Engineer: The site on this DUF3764 domain-containing protein from an unclassified Synechococcus mixes greasy side chains with charged ones and exposed backbone. How does a nanobody cover the nonpolar parts without stranding polar groups away from water?

The target sequence is: MSVLVMTVTTVITLKINVPFSEWVKSFDSDLGAQRHAEFGIKPLYRGVSKADRSKIVVIHQAPEGAADAFIQKYGEWISSHGVDLSTAEVGEWLEE

The starting nanobody is: EVQLVESGGGLVQAGGSLRLSCVASGIDYSEVLMAWYRQPPGNERDWVATIVDDETFYADSVKGRFTVSRDNAKNTLYLQMNSLEPEDTATYYCWDILRDIWGQGTLVTVSS

Analyst: We can weigh that at each position, numbering sequentially along each chain rather than by an antibody scheme. All the structures and effects on binding here come from computation, not experiment.

Engineer: What does the nanobody mutant with Val32Phe in CDR1 and Val52Arg in CDR2 do?

Analyst: Its predicted affinity is far lower than that of the start, which remains the current lead. Val32 rests on the target's Val5, and Val52 on its Pro63. The mutant has no reliable modelled placement, so its contacts are unknown. Crowding or a buried charge could be responsible, through either replacement.

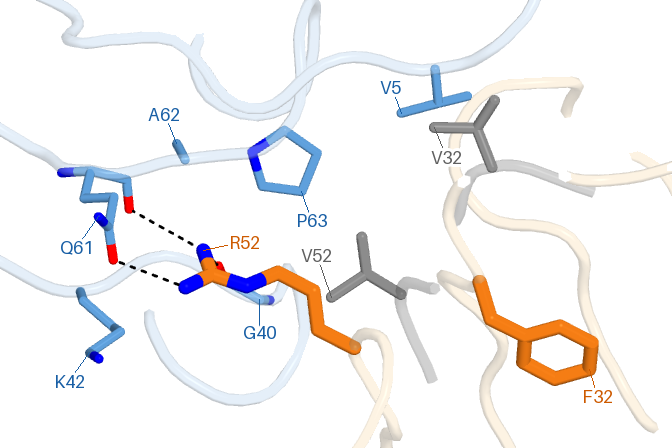
Val32Phe and Val52Arg near the target's Val5 and Pro63, with old side chains gray, new ones orange and target residues blue. Dashes in these pictures mark polar contacts in a single prediction; the discussion ignores those that don't recur across predictions.

Engineer: And Thr50Tyr, in CDR2?

Analyst: It comes out far behind in the prediction. The binder's Thr50 lies against the target's Glu38 and hydrogen bonds to its backbone. Tyrosine yields no dependable structure of the complex. It keeps a hydroxyl, but at the end of a large ring that probably cannot fit.

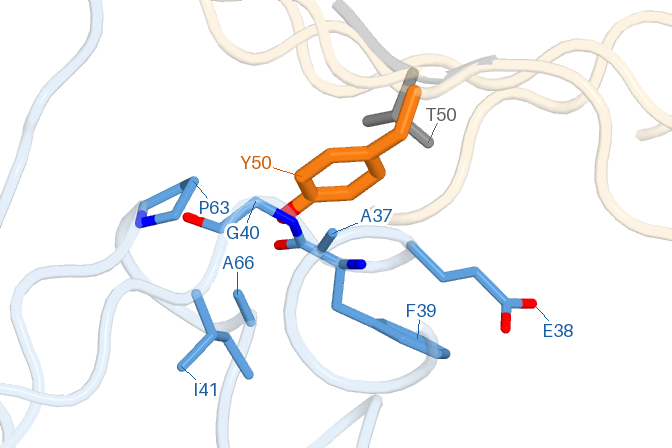
Thr50Tyr laid onto the earlier design's pose, near the target's Glu38 and Phe39.

Engineer: How about Val32Gly with Glu55Asp, in CDR2?

Analyst: Predicted affinity increases, and this mutant becomes the current lead. Gly32 only grazes the target's Val3 and Val5, while the shorter Asp55 preserves the salt bridge to its Lys42. The binder's framework Asp60 also gains hydrogen bonds to the target's Gln34. The nanobody may settle differently, though neither replacement can be credited alone.

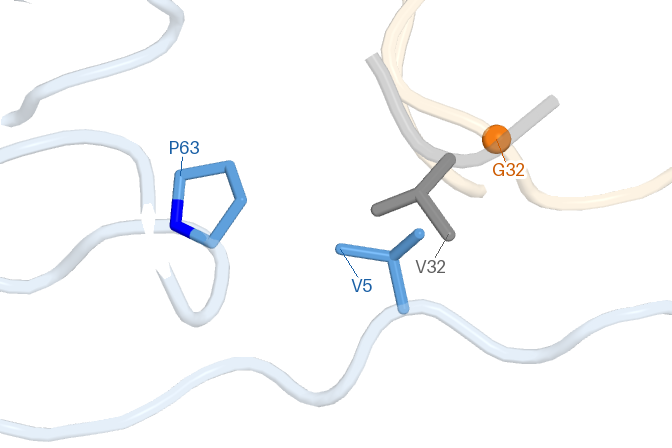
Val32Gly beside the target's Val5 and Pro63.

Engineer: What happens with Phe57Trp in CDR2?

Analyst: It is predicted to be deleterious. Both rings cover the target's Ala37, Gly40 and Lys42, so the extra bulk reaches nothing new. Meanwhile the binder's Asp60 loses its bonds to Gln34 and its Leu98 leaves Val5, suggesting a shifted fit.

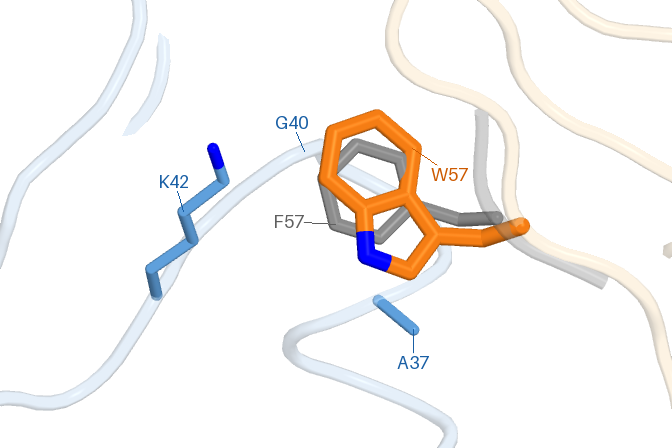
Phe57Trp against the target's Ala37, Gly40 and Lys42.

Engineer: Take Glu31Leu and Leu33Phe, both in CDR1.

Analyst: The mutant comes out ahead in the prediction and is now the current lead. Glu31 leans on the target's Leu4, whereas Leu31 finds no stable partner. Phe33 extends leucine's contact with the target's Pro63 to Phe39 and Ala66. A ring filling that nonpolar patch is a plausible cause, although the replacements are not separated.

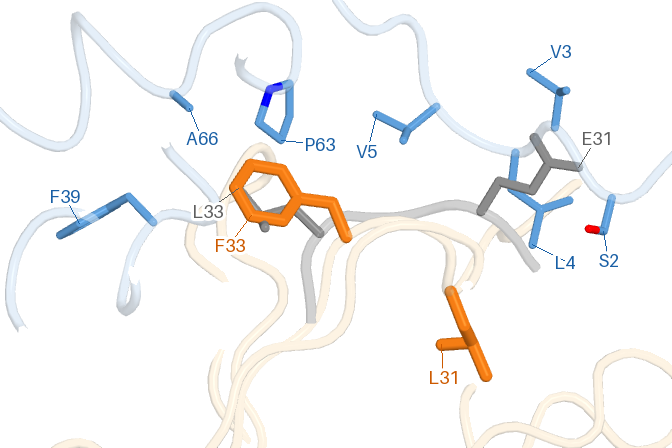
Glu31Leu and Leu33Phe with the target's Leu4, Phe39, Pro63 and Ala66.

Engineer: What about Phe33Ile with Tyr58Ser in CDR2?

Analyst: Predicted affinity is lower. Ile33 reaches only the target's Pro63, giving up Phe39 and Ala66, and Ser58 drops tyrosine's faint touch on Gln34. That fits a need for the ring at 33, but Ser58 may contribute.

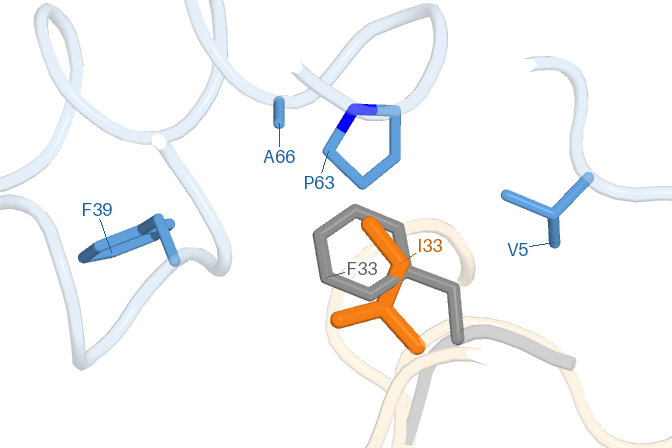
Phe33Ile near the target's Phe39, Pro63 and Ala66.

Engineer: How do Asp53Glu and Asp55Trp fare in CDR2?

Analyst: Predicted affinity decreases. Like aspartate, Glu53 sits against the target's Val5 and hydrogen bonds to its backbone. Trp55 spreads over the target's Thr7, Lys42 and Gln61 but forfeits the salt bridge. The added surface may not repay the lost charge pairing.

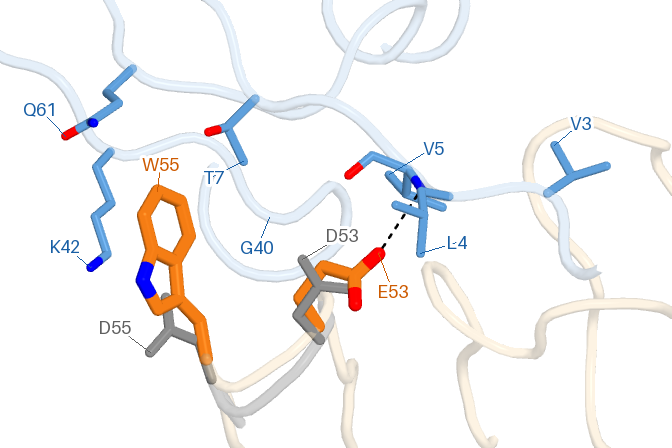
Asp53Glu and Asp55Trp near the target's Val5, Thr7, Lys42 and Gln61.

Engineer: And Asp55Phe alone?

Analyst: This replacement is predicted to be deleterious. The ring merely brushes the target's Lys42, where aspartate forms a salt bridge. Since this change stands alone, it is firmer evidence that the lysine favors an acidic partner.

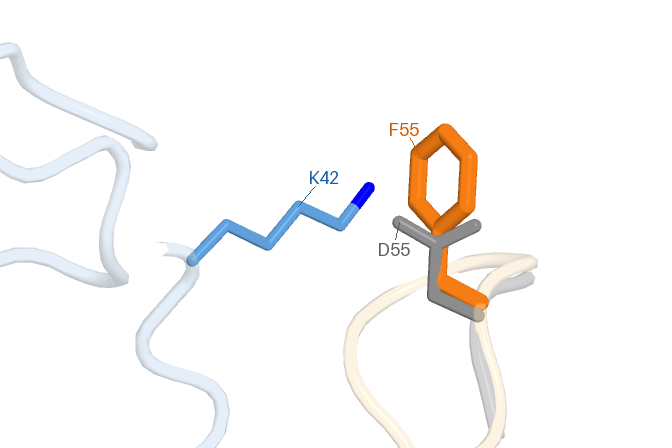
Asp55Phe beside the target's Lys42.

Engineer: What does Thr50Trp do?

Analyst: Predicted affinity is much lower. Threonine's close fit to the target's Glu38 gives way to a complex that cannot be modelled with confidence. As with tyrosine, the likely problem is too little room.

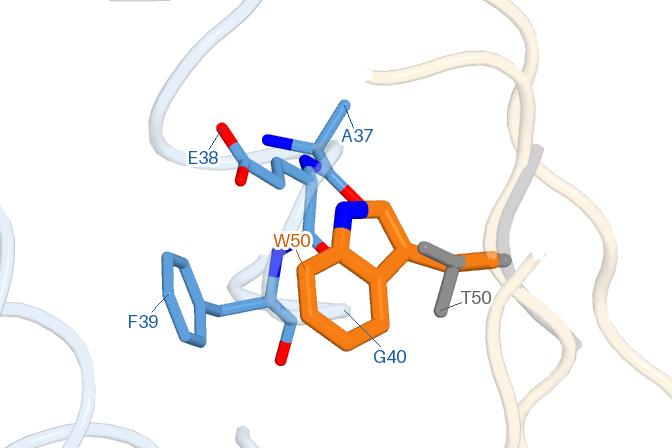
Thr50Trp laid onto the earlier design's pose, near the target's Ala37 and Glu38.

Engineer: Suppose Gly32Arg comes with Asp53Leu.

Analyst: That mutant falls far behind in the prediction. Both new side chains press on the target's Val5, but leucine cannot make aspartate's hydrogen bond to the backbone there. Covering a polar group without a partner could be costly, as could restoring bulk at 32.

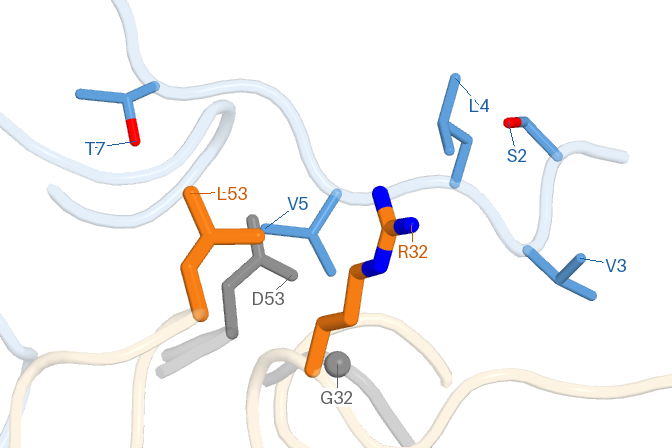
Gly32Arg and Asp53Leu around the target's Leu4 and Val5.

Engineer: And Thr50Arg with Phe57Ile?

Analyst: Predicted affinity drops sharply. No trustworthy placement emerges to compare with Thr50 on the target's Glu38 or Phe57 over Ala37, Gly40 and Lys42. Arginine might seem suited to a glutamate, but threonine's bond is to the backbone, and arginine is probably too long. Ile57 may share the blame.

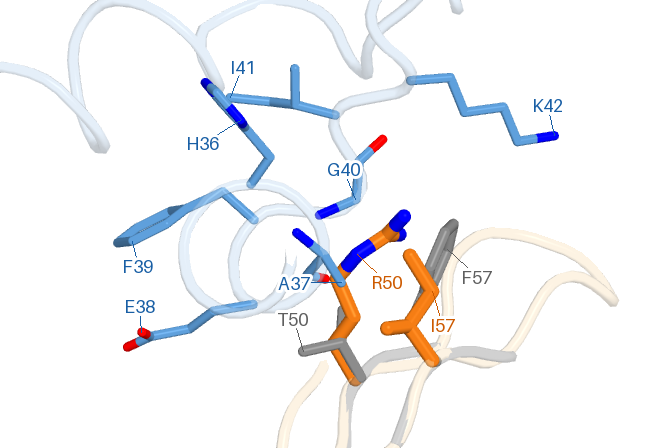
Thr50Arg and Phe57Ile laid onto the earlier design's pose, near the target's Ala37, Glu38, Gly40 and Lys42.

Engineer: What of Val52Leu with Ile97Thr in CDR3?

Analyst: The pair is predicted to be strongly deleterious. Leu52 adds the target's Val5 and Gly40 to valine's contact with Pro63, but Thr97 hardly reaches Phe39, which isoleucine covers. The binder's Phe33 also leaves Ala66, and its Leu98 leaves Gly65. Leucine may wedge the surfaces apart, or threonine may be too small and polar.

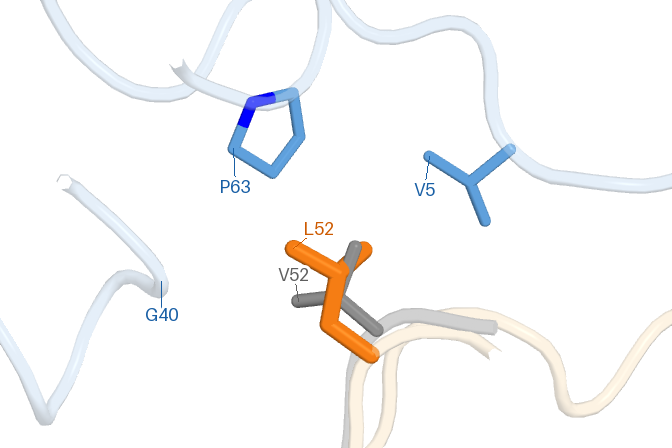
Val52Leu among the target's Val5, Gly40 and Pro63.

Engineer: How does Asp53Ile with Phe57Glu compare?

Analyst: Its predicted affinity is far lower. Ile53 stays against the target's Val5 but loses the backbone hydrogen bond. Glu57 keeps only Ala37 of the ring's partners and makes no salt bridge to Lys42, while the binder's Asp60 lets go of Gln34. Each replacement plausibly mismatches the polarity of its surroundings.

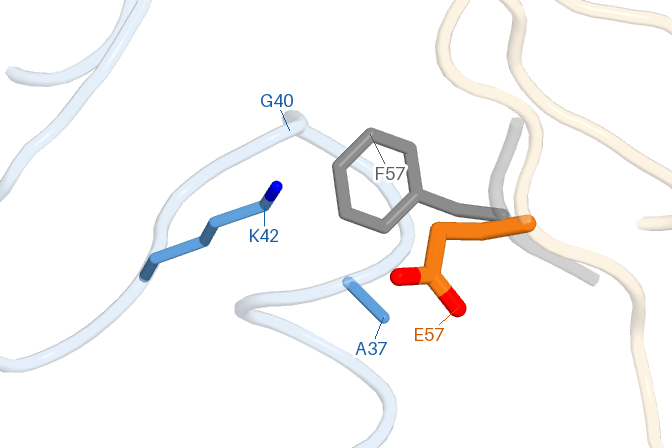
Phe57Glu near the target's Ala37, Gly40 and Lys42.

Engineer: What about Asp53Asn?

Analyst: It is predicted to be beneficial, giving a new current lead. Asn53 retains the hydrogen bond to the backbone of the target's Val5, though it no longer packs there, and the binder's Phe33 gains contact with that valine. A neutral amide probably supplies the bond at less cost in shed water than a charged carboxylate.

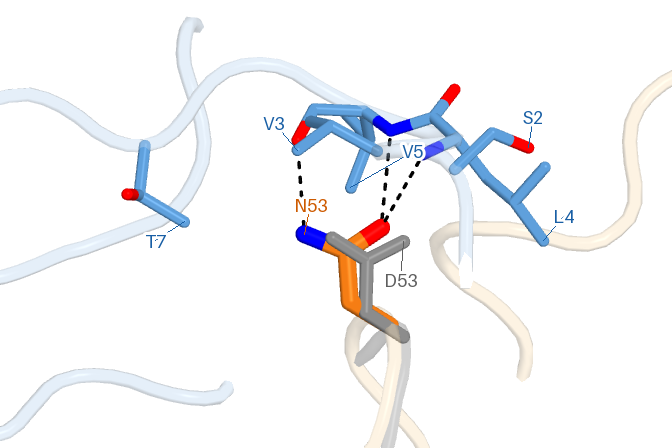
Asp53Asn beside the target's Leu4 and Val5.

Engineer: And Phe57Leu?

Analyst: It is predicted to be roughly neutral, so phenylalanine stays. Leucine only skims the target's Ala37 and Gly40, and the binder's Asp60 loses its bonds to Gln34. At the target's Lys73, the binder's Tyr37 trades a hydrogen bond for packing, and its Trp95 gains contact. These changes may offset each other.

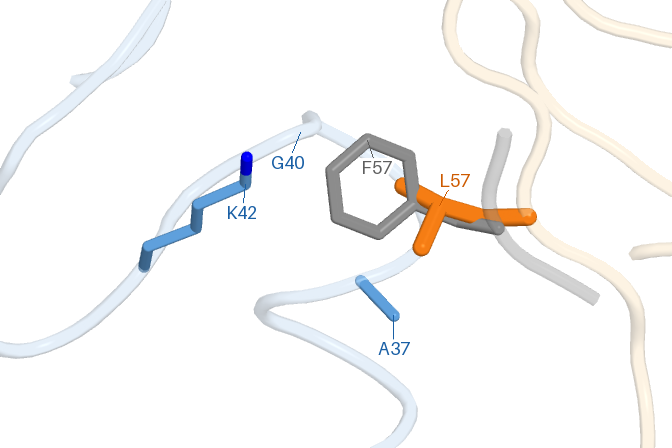
Phe57Leu near the target's Ala37, Gly40 and Lys42.

Engineer: What comes of Gly32Asp with Asn53Leu?

Analyst: Predicted affinity decreases greatly. Both side chains lie against the target's Val5, putting a charge beside a greasy residue and removing asparagine's backbone hydrogen bond. The binder's Ser30 also loses its bond to the target's Leu4. Every mutant with a nonpolar residue at 53 trails badly, though each carries another replacement.

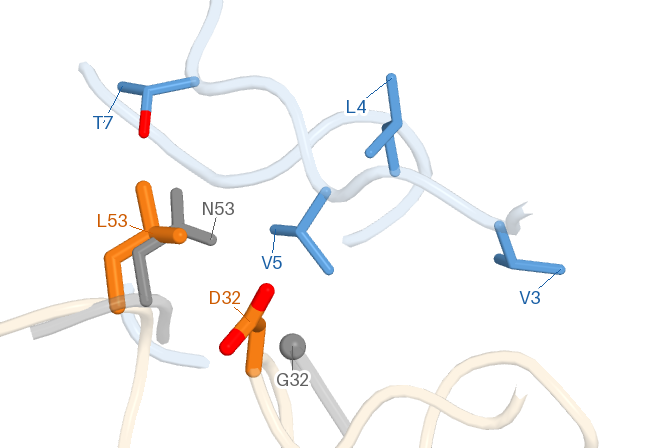
Gly32Asp and Asn53Leu around the target's Leu4 and Val5.

Engineer: And Ala59Pro in CDR2 with Leu98Arg in CDR3?

Analyst: Predicted affinity is about unchanged, and the current lead stands. Pro59, like alanine, scarcely meets the target's Gln34. Arg98 exchanges leucine's contact with Gly65 for packing on Val5 and Glu64, with a salt bridge to the latter. The binder's Asp60 loses its bonds to Gln34, perhaps cancelling any gain.

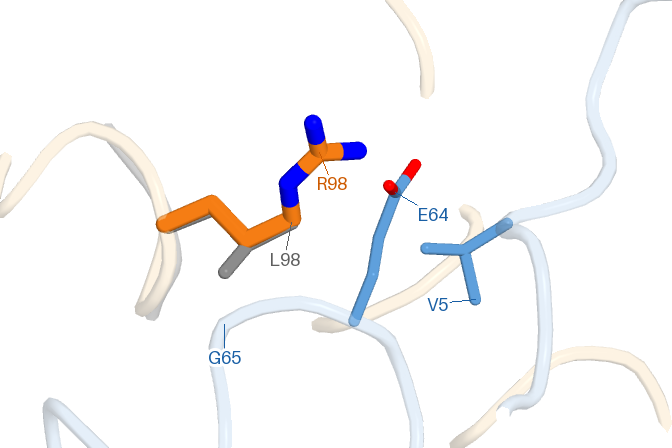
Leu98Arg near the target's Val5, Glu64 and Gly65.

Engineer: Which design is best overall?

Analyst: The one carrying Glu31Leu, Val32Gly, Leu33Phe, Asp53Asn and Glu55Asp. Its predicted affinity is far higher than the start's, and its interface is modelled with confidence.

Its sequence is: EVQLVESGGGLVQAGGSLRLSCVASGIDYSLGFMAWYRQPPGNERDWVATIVNDDTFYADSVKGRFTVSRDNAKNTLYLQMNSLEPEDTATYYCWDILRDIWGQGTLVTVSS

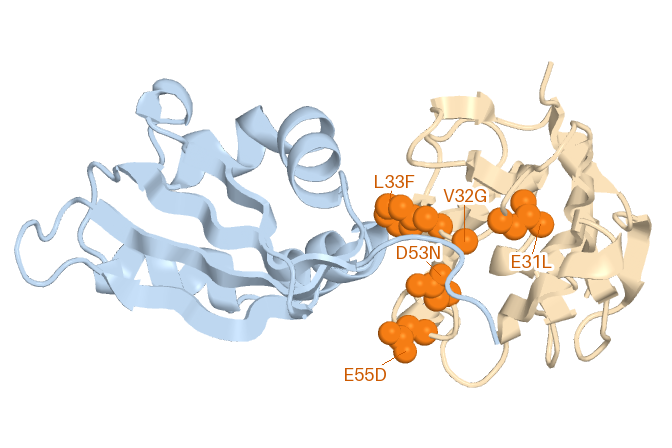
The whole final complex, with the target pale blue, the binder pale orange and side chains that differ from the start as orange spheres.

Engineer: So what does this target want from a binder?

Analyst: The predictions favor nonpolar cover for the target's Val5, Phe39, Pro63 and Ala66, supplied by the binder's Phe33, Val52, Trp95 and Ile97. Phe57 covers the target's Ala37 and Gly40, though leucine does about as well. The binder's framework Tyr37 and Trp47, never varied, flank the target's Glu38.

For polar contacts, they favor a small threonine at binder position 50 for the target's Glu38 backbone, a neutral asparagine at 53 for its Val5 backbone, and an acid at 55 for its Lys42. They disfavor bulk at 50, aromatics at 55 and tryptophan at 57. Paired replacements also argue, less firmly, for glycine at 32 and against nonpolar residues at 53 or larger ones at 52. Extra contact area does not appear to repay the loss of a well-placed polar partner.